# Changing a minibinder against a RuvC-like resolvase, one residue at a time

The binder covers a patch of a RuvC-like resolvase built around one helix, where alanines and larger nonpolar side chains lie between charged residues, with loops alongside.

Target sequence: MVRVIGIDSSLTGTGLVRVDWKDTGWTAKTHLTTTKPKDGSHAYTSYRIKTIMAPIVAELEMLPSLIVLEAPALAKVGGHNHDRSWLWGKIFDACMDRRIPIITPTPNQRAQYATGAGNAGKDVVLAASIRRWPQVDIVDNNIADAMVLAAIGCRVLGHPIDSVTSDHYISKSGKSKGNWIERMAA

Starting binder, 68 residues: MTKERKKMLEEAEELVEQIDDPELSSSARYLALRMKNPNISDKRFAQAFRVIKAVYESYKKEEKKKKS

Predicted structure:
């Protein structure tokens, strides 16, 4: 059995999708963890991160085949970027500590895989995801992003859960960019 | 289907018909099909309606870029 976990991490809404691949098909389960800000303190932020990490660690303890964690977007410094990086680092290190394989597609690669356009917005990705995986209860954008990440991981392992066949979903235009799925699989 | 849902579906279908991009049209048409499902919950009906509008707005933005 092959198990892939897609993770779209954020303080307010972390999407987690587990895909289990068996001989004749696959199944998916979703988990959305939400937390709310309170007072901006580091202690409360730590509590929020621990709340988010609990279901992730539970999945890691089952030793999945691959974790697919979206790489941080290059964003302007400010806002809550420190807290987002803190959470991202906790997830990444939890995988490394357990020697679980991990890949980190960019937001553009995730959007491109879902829609063919790397600059597609959240609702476009959500719409495409609902159409592509109607058997999965894709409740919001967080689960949609995590679902796309899990699907990328399944394809990297040679067990695709969709029929993406066109290069514009998995490579940038121009010959110098190549197929980024094949590079992740190497 | 209620009068409110019929009005929302008619509005959604008018937007979907204006989308000429194959990928966006496929996604929007699927969402409109979900709105027609008699067993759809109010929550998922509203989600489909909202997402169709967002897809349409994304289409209009890309149309303007092509013309400029």
């Amino acid at each position: 059995m092959v198990r892939v976990i897609g993770i779209d991490s954020s303080l307010t809404g972390t999407g987690l999708v587990r895909v289990d691949w068996k001989d004749t098909g696959w199944t998916a389960k979703t988990h959305l963890t939400t937390t709310k800000p309170k007072d901006g303190s580091h202690a409360y932020t730590s509590y929020r991160i621990k709340t988010i990490m609990a279901p992730i660690v539970a999945e890691l303890e089952m030793l999945p085949s691959l974790i697919v964690l979206e790489a941080p977007a290059l964003a302007k410094v400010g806002g809550h970027n420190h807290d987002r990086s803190w959470l991202w680092g906790k997830i990444f290190d939890a995988c490394m500590d357990r020697r679980i394989p991990i890949i980190t597609p960019t937001p553009n690669q995730r959007a491109q895989y879902a829609t063919g356009a790397g600059n597609a917005g959240k609702d476009v990705v959500l719409a495409a995801s609902i159409r592509r995986w109607p058997q999965v209860d894709i409740v919001d954008n967080n689960i949609a992003d995590a679902m796309v990440l899990a699907a990328i991981g399944c394809r990297v392992l040679g067990h695709p859960i969709d029929s993406v066949t066109s290069d514009h979903y998995i490579s940038k235009s121009g010959k110098s960019k190549g197929n980024w799925i094949e590079r992740m699989a190497a | 289907m209620t009068k409110e849902r019929k009005k929302m579906l008619e509005e959604a279908e008018e937007l979907v018909e204006q989308i000429d991009d194959p990928e966006l049209s496929s996604s929007a048409r699927y969402l409109a099909l979900r709105m027609k499902n008699p067993n759809i919950s109010d929550k998922r009906f509203a989600q489909a309606f909202r997402v169709i509008k967002a897809v349409y707005e994304s289409y209009k933005k890309e149309e303007k870029k092509k013309k400029s």

On the target helix, V124, L126, A127 and I130 form the nonpolar surface, flanked by acidic D123 and basic R131. The binder meets it with its second and third helices. All structures and binding effects here come from computation rather than measurement.

Each trial makes one change to the template, meaning the best design so far.

## Trial 1: Y30T

With Y30T in place, the binder is predicted to fall far short of the template. In binder helix 2, Y30 rests against target I130 and R131, whereas the variant has no reliable bound arrangement. Threonine is probably too short to replace the ring, and it is less suited to a helix.

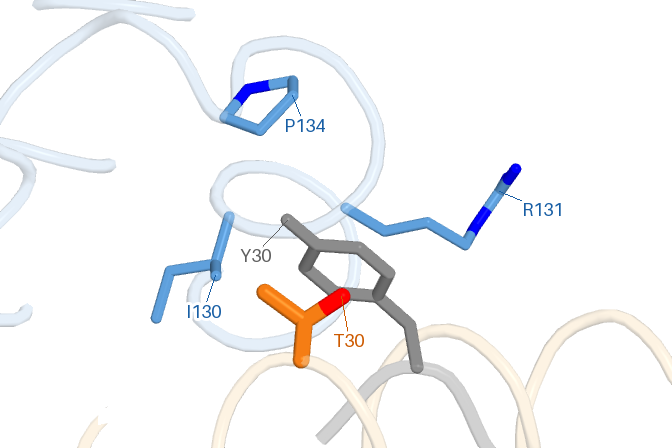
Y30T near target I130, R131 and P134, with the old side chain gray, the new one orange and target residues blue. Throughout, dashed lines are the polar contacts of just the one model drawn; some don't hold up in repeat predictions, and the text doesn't count them.

## Trial 2: Y30W

Here Y30W is examined, and predicted binding is greatly diminished. Tryptophan keeps an aromatic ring available for target I130 and R131, yet the binder cannot be placed with confidence. Taken with threonine, this suggests that the site needs tyrosine's particular shape or its hydroxyl.

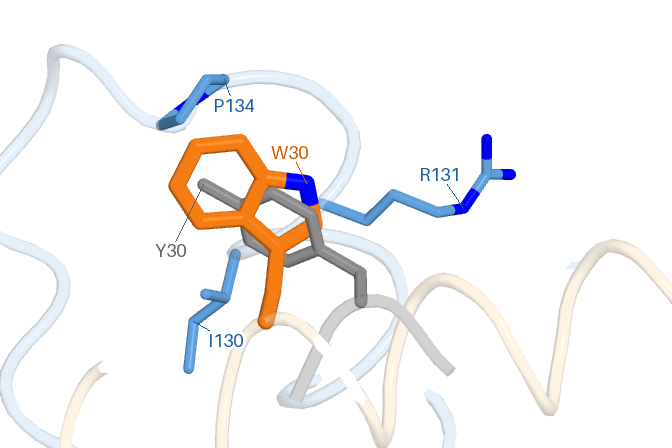
Y30W beside target I130, R131 and P134.

## Trial 3: V51E

The computed binding outlook for V51E is strongly negative. V51, in binder helix 3, sits against target L126 and A127, and no dependable complex emerges with glutamate. Burying a charge against these nonpolar residues is likely costly.

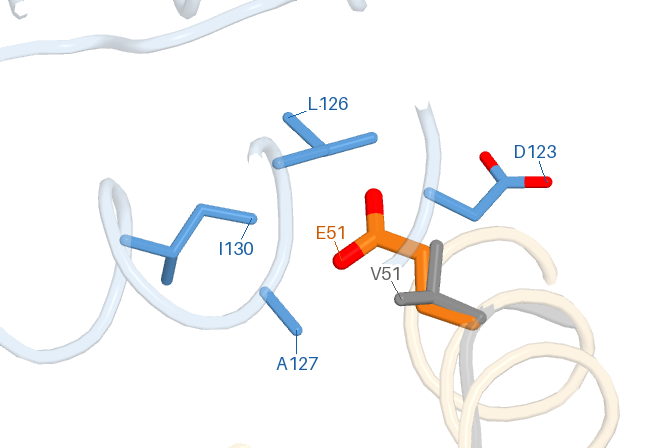
V51E overlaid on the template's pose, with target D123, L126, A127 and I130.

## Trial 4: R34A

The R34A variant's modelled binding lags far behind the template's. R34, in binder helix 2, leans on target I130, and trimming it leaves the binder's placement uncertain. Arginine has a hydrocarbon stem as well as a charge, and alanine probably cannot match its reach.

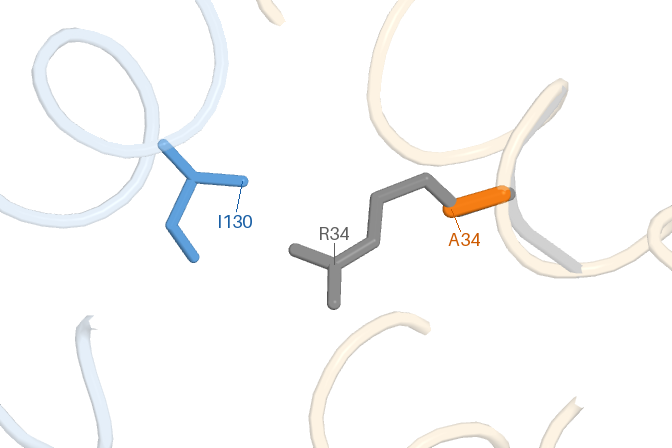
R34A overlaid on the template's pose, with target I130.

## Trial 5: V51A

Upon V51A, the complex is predicted to form much less readily. Alanine keeps the position nonpolar but yields no trustworthy pose. Removing two methyl groups may leave a gap where valine meets target L126 and A127.

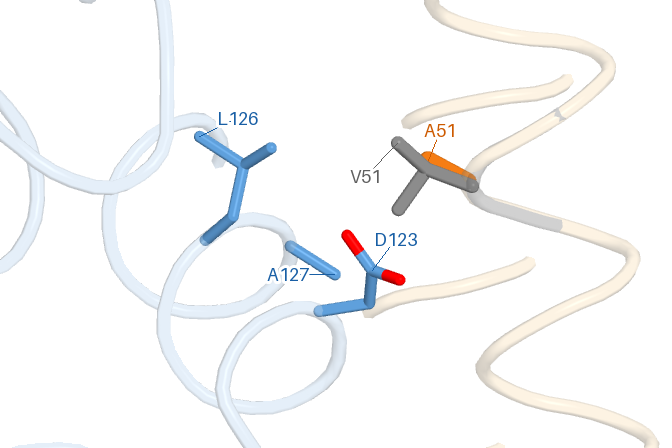
V51A overlaid on the template's pose, with target D123, L126 and A127.

## Trial 6: E23Q

The E23Q variant is expected to lose a great deal of affinity. E23, in binder helix 2, touches target T115, forms a salt bridge with target R131 and hydrogen-bonds to target Y169. Glutamine has nearly the same shape but gives no well-defined complex, so the lost negative charge is the likely cause.

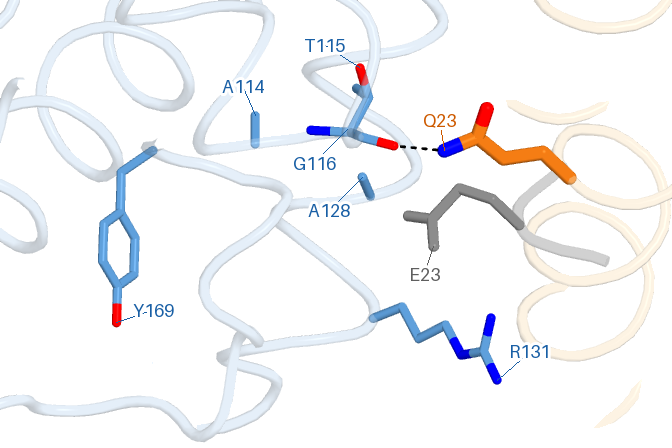
E23Q among target residues including T115, R131 and Y169.

## Trial 7: L24H

With L24H in place, the binder is predicted to underperform the template. L24, in binder helix 2, nestles against target V124, while histidine only grazes it. A flat, polar ring is probably a poorer partner for valine's methyl groups.

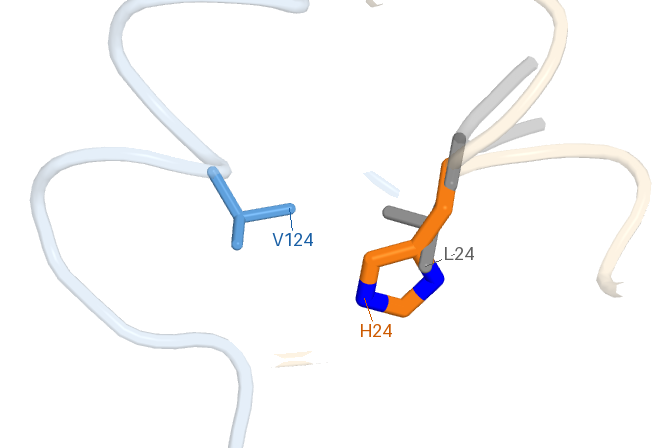
L24H beside target V124.

## Trial 8: S58V

This trial examines S58V, which sharply diminishes computed binding. S58, in binder helix 3, only brushes target V124, and the valine variant has no convincing placement. The contacts do not explain the loss, though valine branches next to the backbone and may fit awkwardly in this helix.

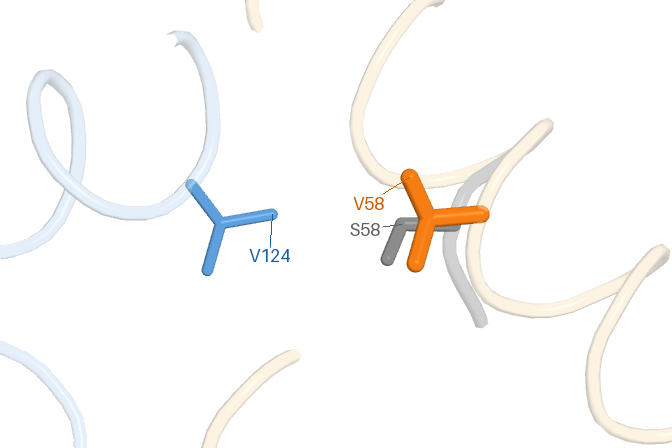
S58V beside target V124.

## Trial 9: S27D

For S27D, the predicted binding outlook is strongly positive. S27, in binder helix 2, contacts target A127 and hydrogen-bonds to target R131. Aspartate keeps the A127 contact, adds target A128 and engages R131 through a salt bridge.

Pairing opposite charges plausibly drives the gain, which comes even though binder L24 loses its packing against target V124. The S27D design becomes the template.

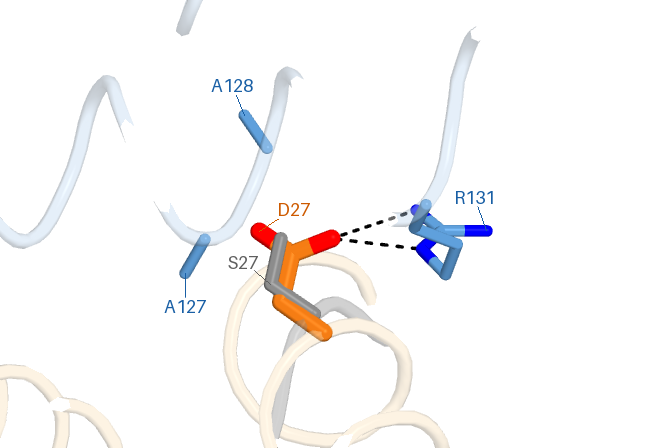
S27D with target A127, A128 and R131.

## Trial 10: S58I

The S58I variant's predicted binding falls far below that of the new template. Binder S58 still only skims target V124, and isoleucine leaves the complex poorly defined. Isoleucine shares valine's branch at the beta carbon, which supports the idea that this shape is unwelcome here.

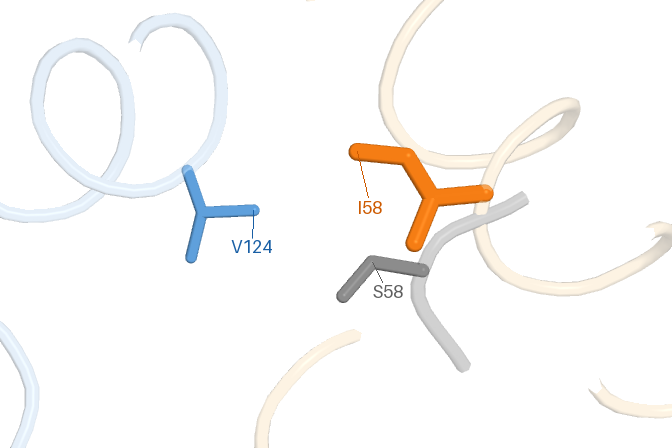
S58I beside target V124.

## Trial 11: R34F

Upon R34F, the modelled complex forms far less readily. Binder R34 lies against target I130, but phenylalanine gives no reliable arrangement. Nonpolar bulk alone seems insufficient, perhaps because a rigid ring cannot follow the path of arginine's flexible chain.

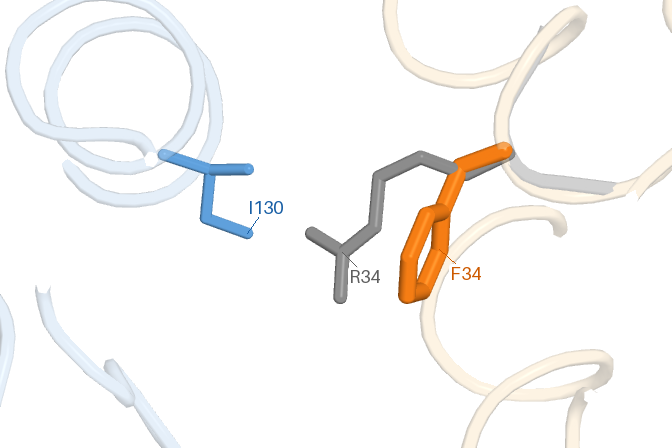
R34F overlaid on the template's pose, with target I130.

## Trial 12: R34Y

The R34Y variant is predicted to give up much of its affinity. A ring with a polar tip also leaves the binder without a clear pose. Arginine's flexibility or charge may matter, although its contact with target I130 does not reveal which.

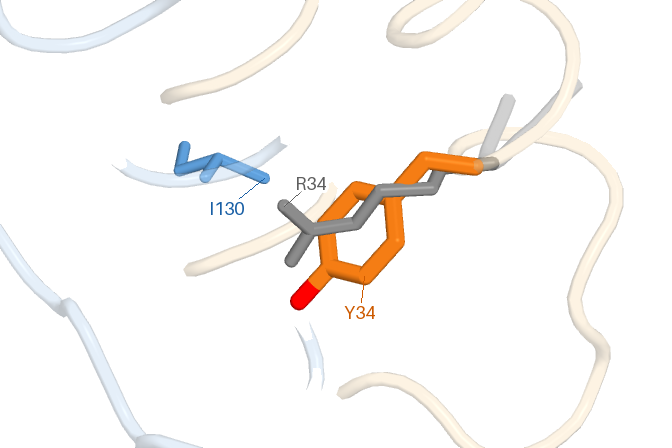
R34Y beside target I130.

## Trial 13: V51F

With V51F in place, the binder is expected to perform far worse than the template. Binder V51 now contacts target D123 as well as L126 and A127, while the phenylalanine variant cannot be positioned reliably. The ring probably crowds the interface. Since smaller, larger and charged replacements all fare badly, the space appears closely matched to valine.

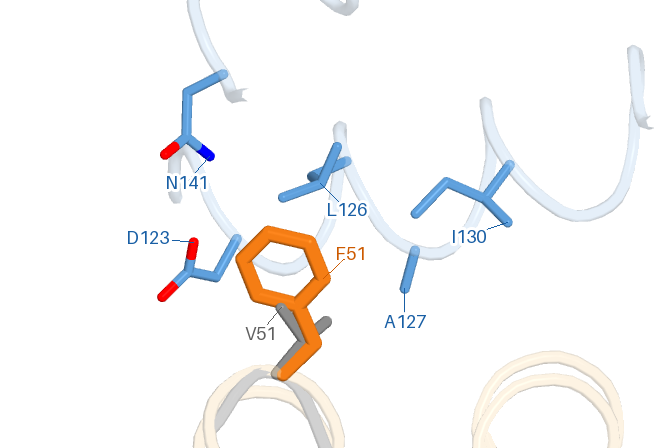
V51F overlaid on the template's pose, with target D123, L126, A127, I130 and N141.

## Trial 14: S58F

Here S58F is examined, and predicted binding is greatly enhanced. Where serine hardly reaches target V124, phenylalanine packs against it and against A117 and A120 in the neighboring target loop. Elsewhere, binder Q47 gains a contact with target L126.

The ring seems to extend the interface over additional nonpolar surface. Unlike valine and isoleucine, phenylalanine is unbranched at the beta carbon and carries its bulk farther out, which may explain the contrast. Poor results with two hydrophobic residues therefore need not rule out a third. S58F joins S27D in the template.

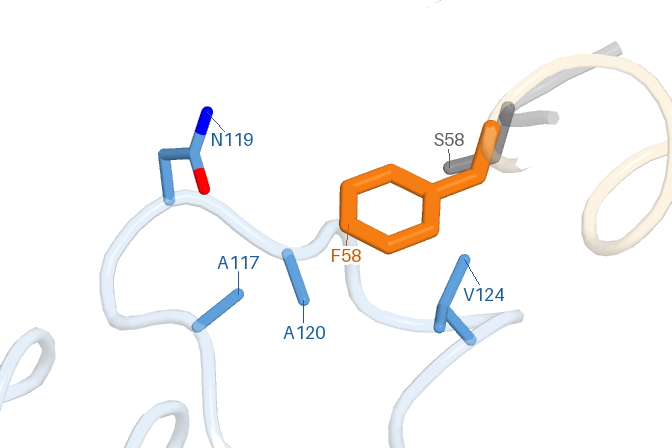
S58F with target A117, N119, A120 and V124.

## Trial 15: K3P

The computed binding outlook for K3P is about neutral. Position 3 lies in binder helix 1, and neither residue makes a lasting target contact. Proline usually disrupts helices but is often tolerated at their start, which may apply here. The template keeps K3.

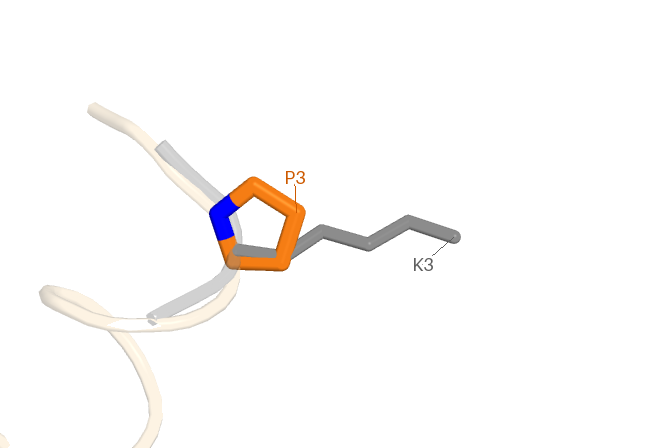
K3P, with no target residue near enough to be drawn.

## Trial 16: V55K

The V55K variant's modelled binding is far weaker than the template's. V55, in binder helix 3, makes only glancing contact with target A127, yet lysine leaves no credible bound pose. A long, charged side chain may find neither room nor enough water beside this nonpolar patch.

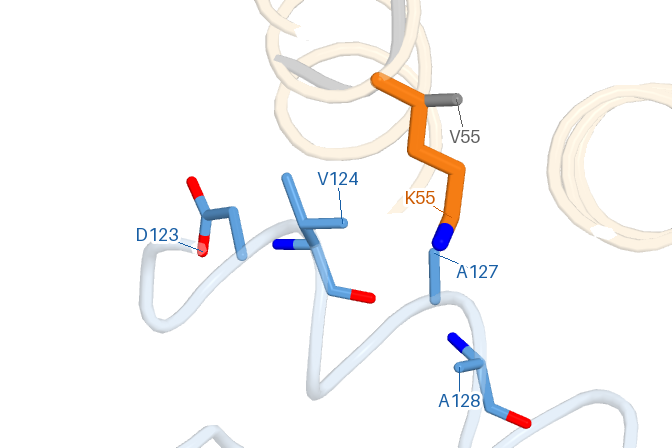
V55K overlaid on the template's pose, with target D123, V124, A127 and A128.

## The resulting design

The best design overall is S27D+S58F, which is predicted to bind far better than the starting binder and has a confidently modelled interface.

Final sequence: MTKERKKMLEEAEELVEQIDDPELSSDARYLALRMKNPNISDKRFAQAFRVIKAVYEFYKKEEKKKKS

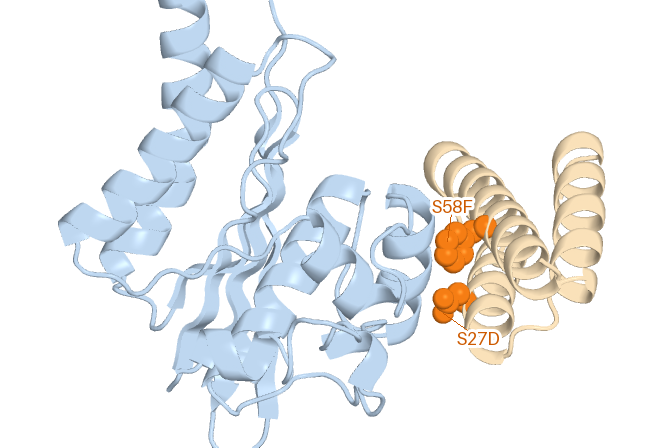
The whole final complex, with the target pale blue, the binder pale orange and the S27D+S58F side chains as orange spheres.

## What this target wants from a binder

The predictions favor a closely fitted nonpolar center with complementary charges around it. On binder helix 2, that means aspartate at 27 to pair with target R131, tyrosine at 30 against target I130 and R131, and leucine at 31 over target A127 and I130.

On binder helix 3, they favor compact valine at 51 against target D123, L126 and A127, and phenylalanine at 58 to reach target A117, A120 and V124. Binder R44 and R50 form salt bridges with target D137 and D123, respectively, and binder Q47 hydrogen-bonds to the backbone of target V139. Those three binder residues, like L31, are supported by their modelled contacts alone, since no trial changes them.

The predictions also favor keeping binder E23, L24 and R34, although none is among the final design's main contacts and the first two are tested only before S27D. They argue against threonine or tryptophan at binder position 30, a smaller, bulkier or acidic residue at 51, lysine at 55, and beta-branched side chains at 58.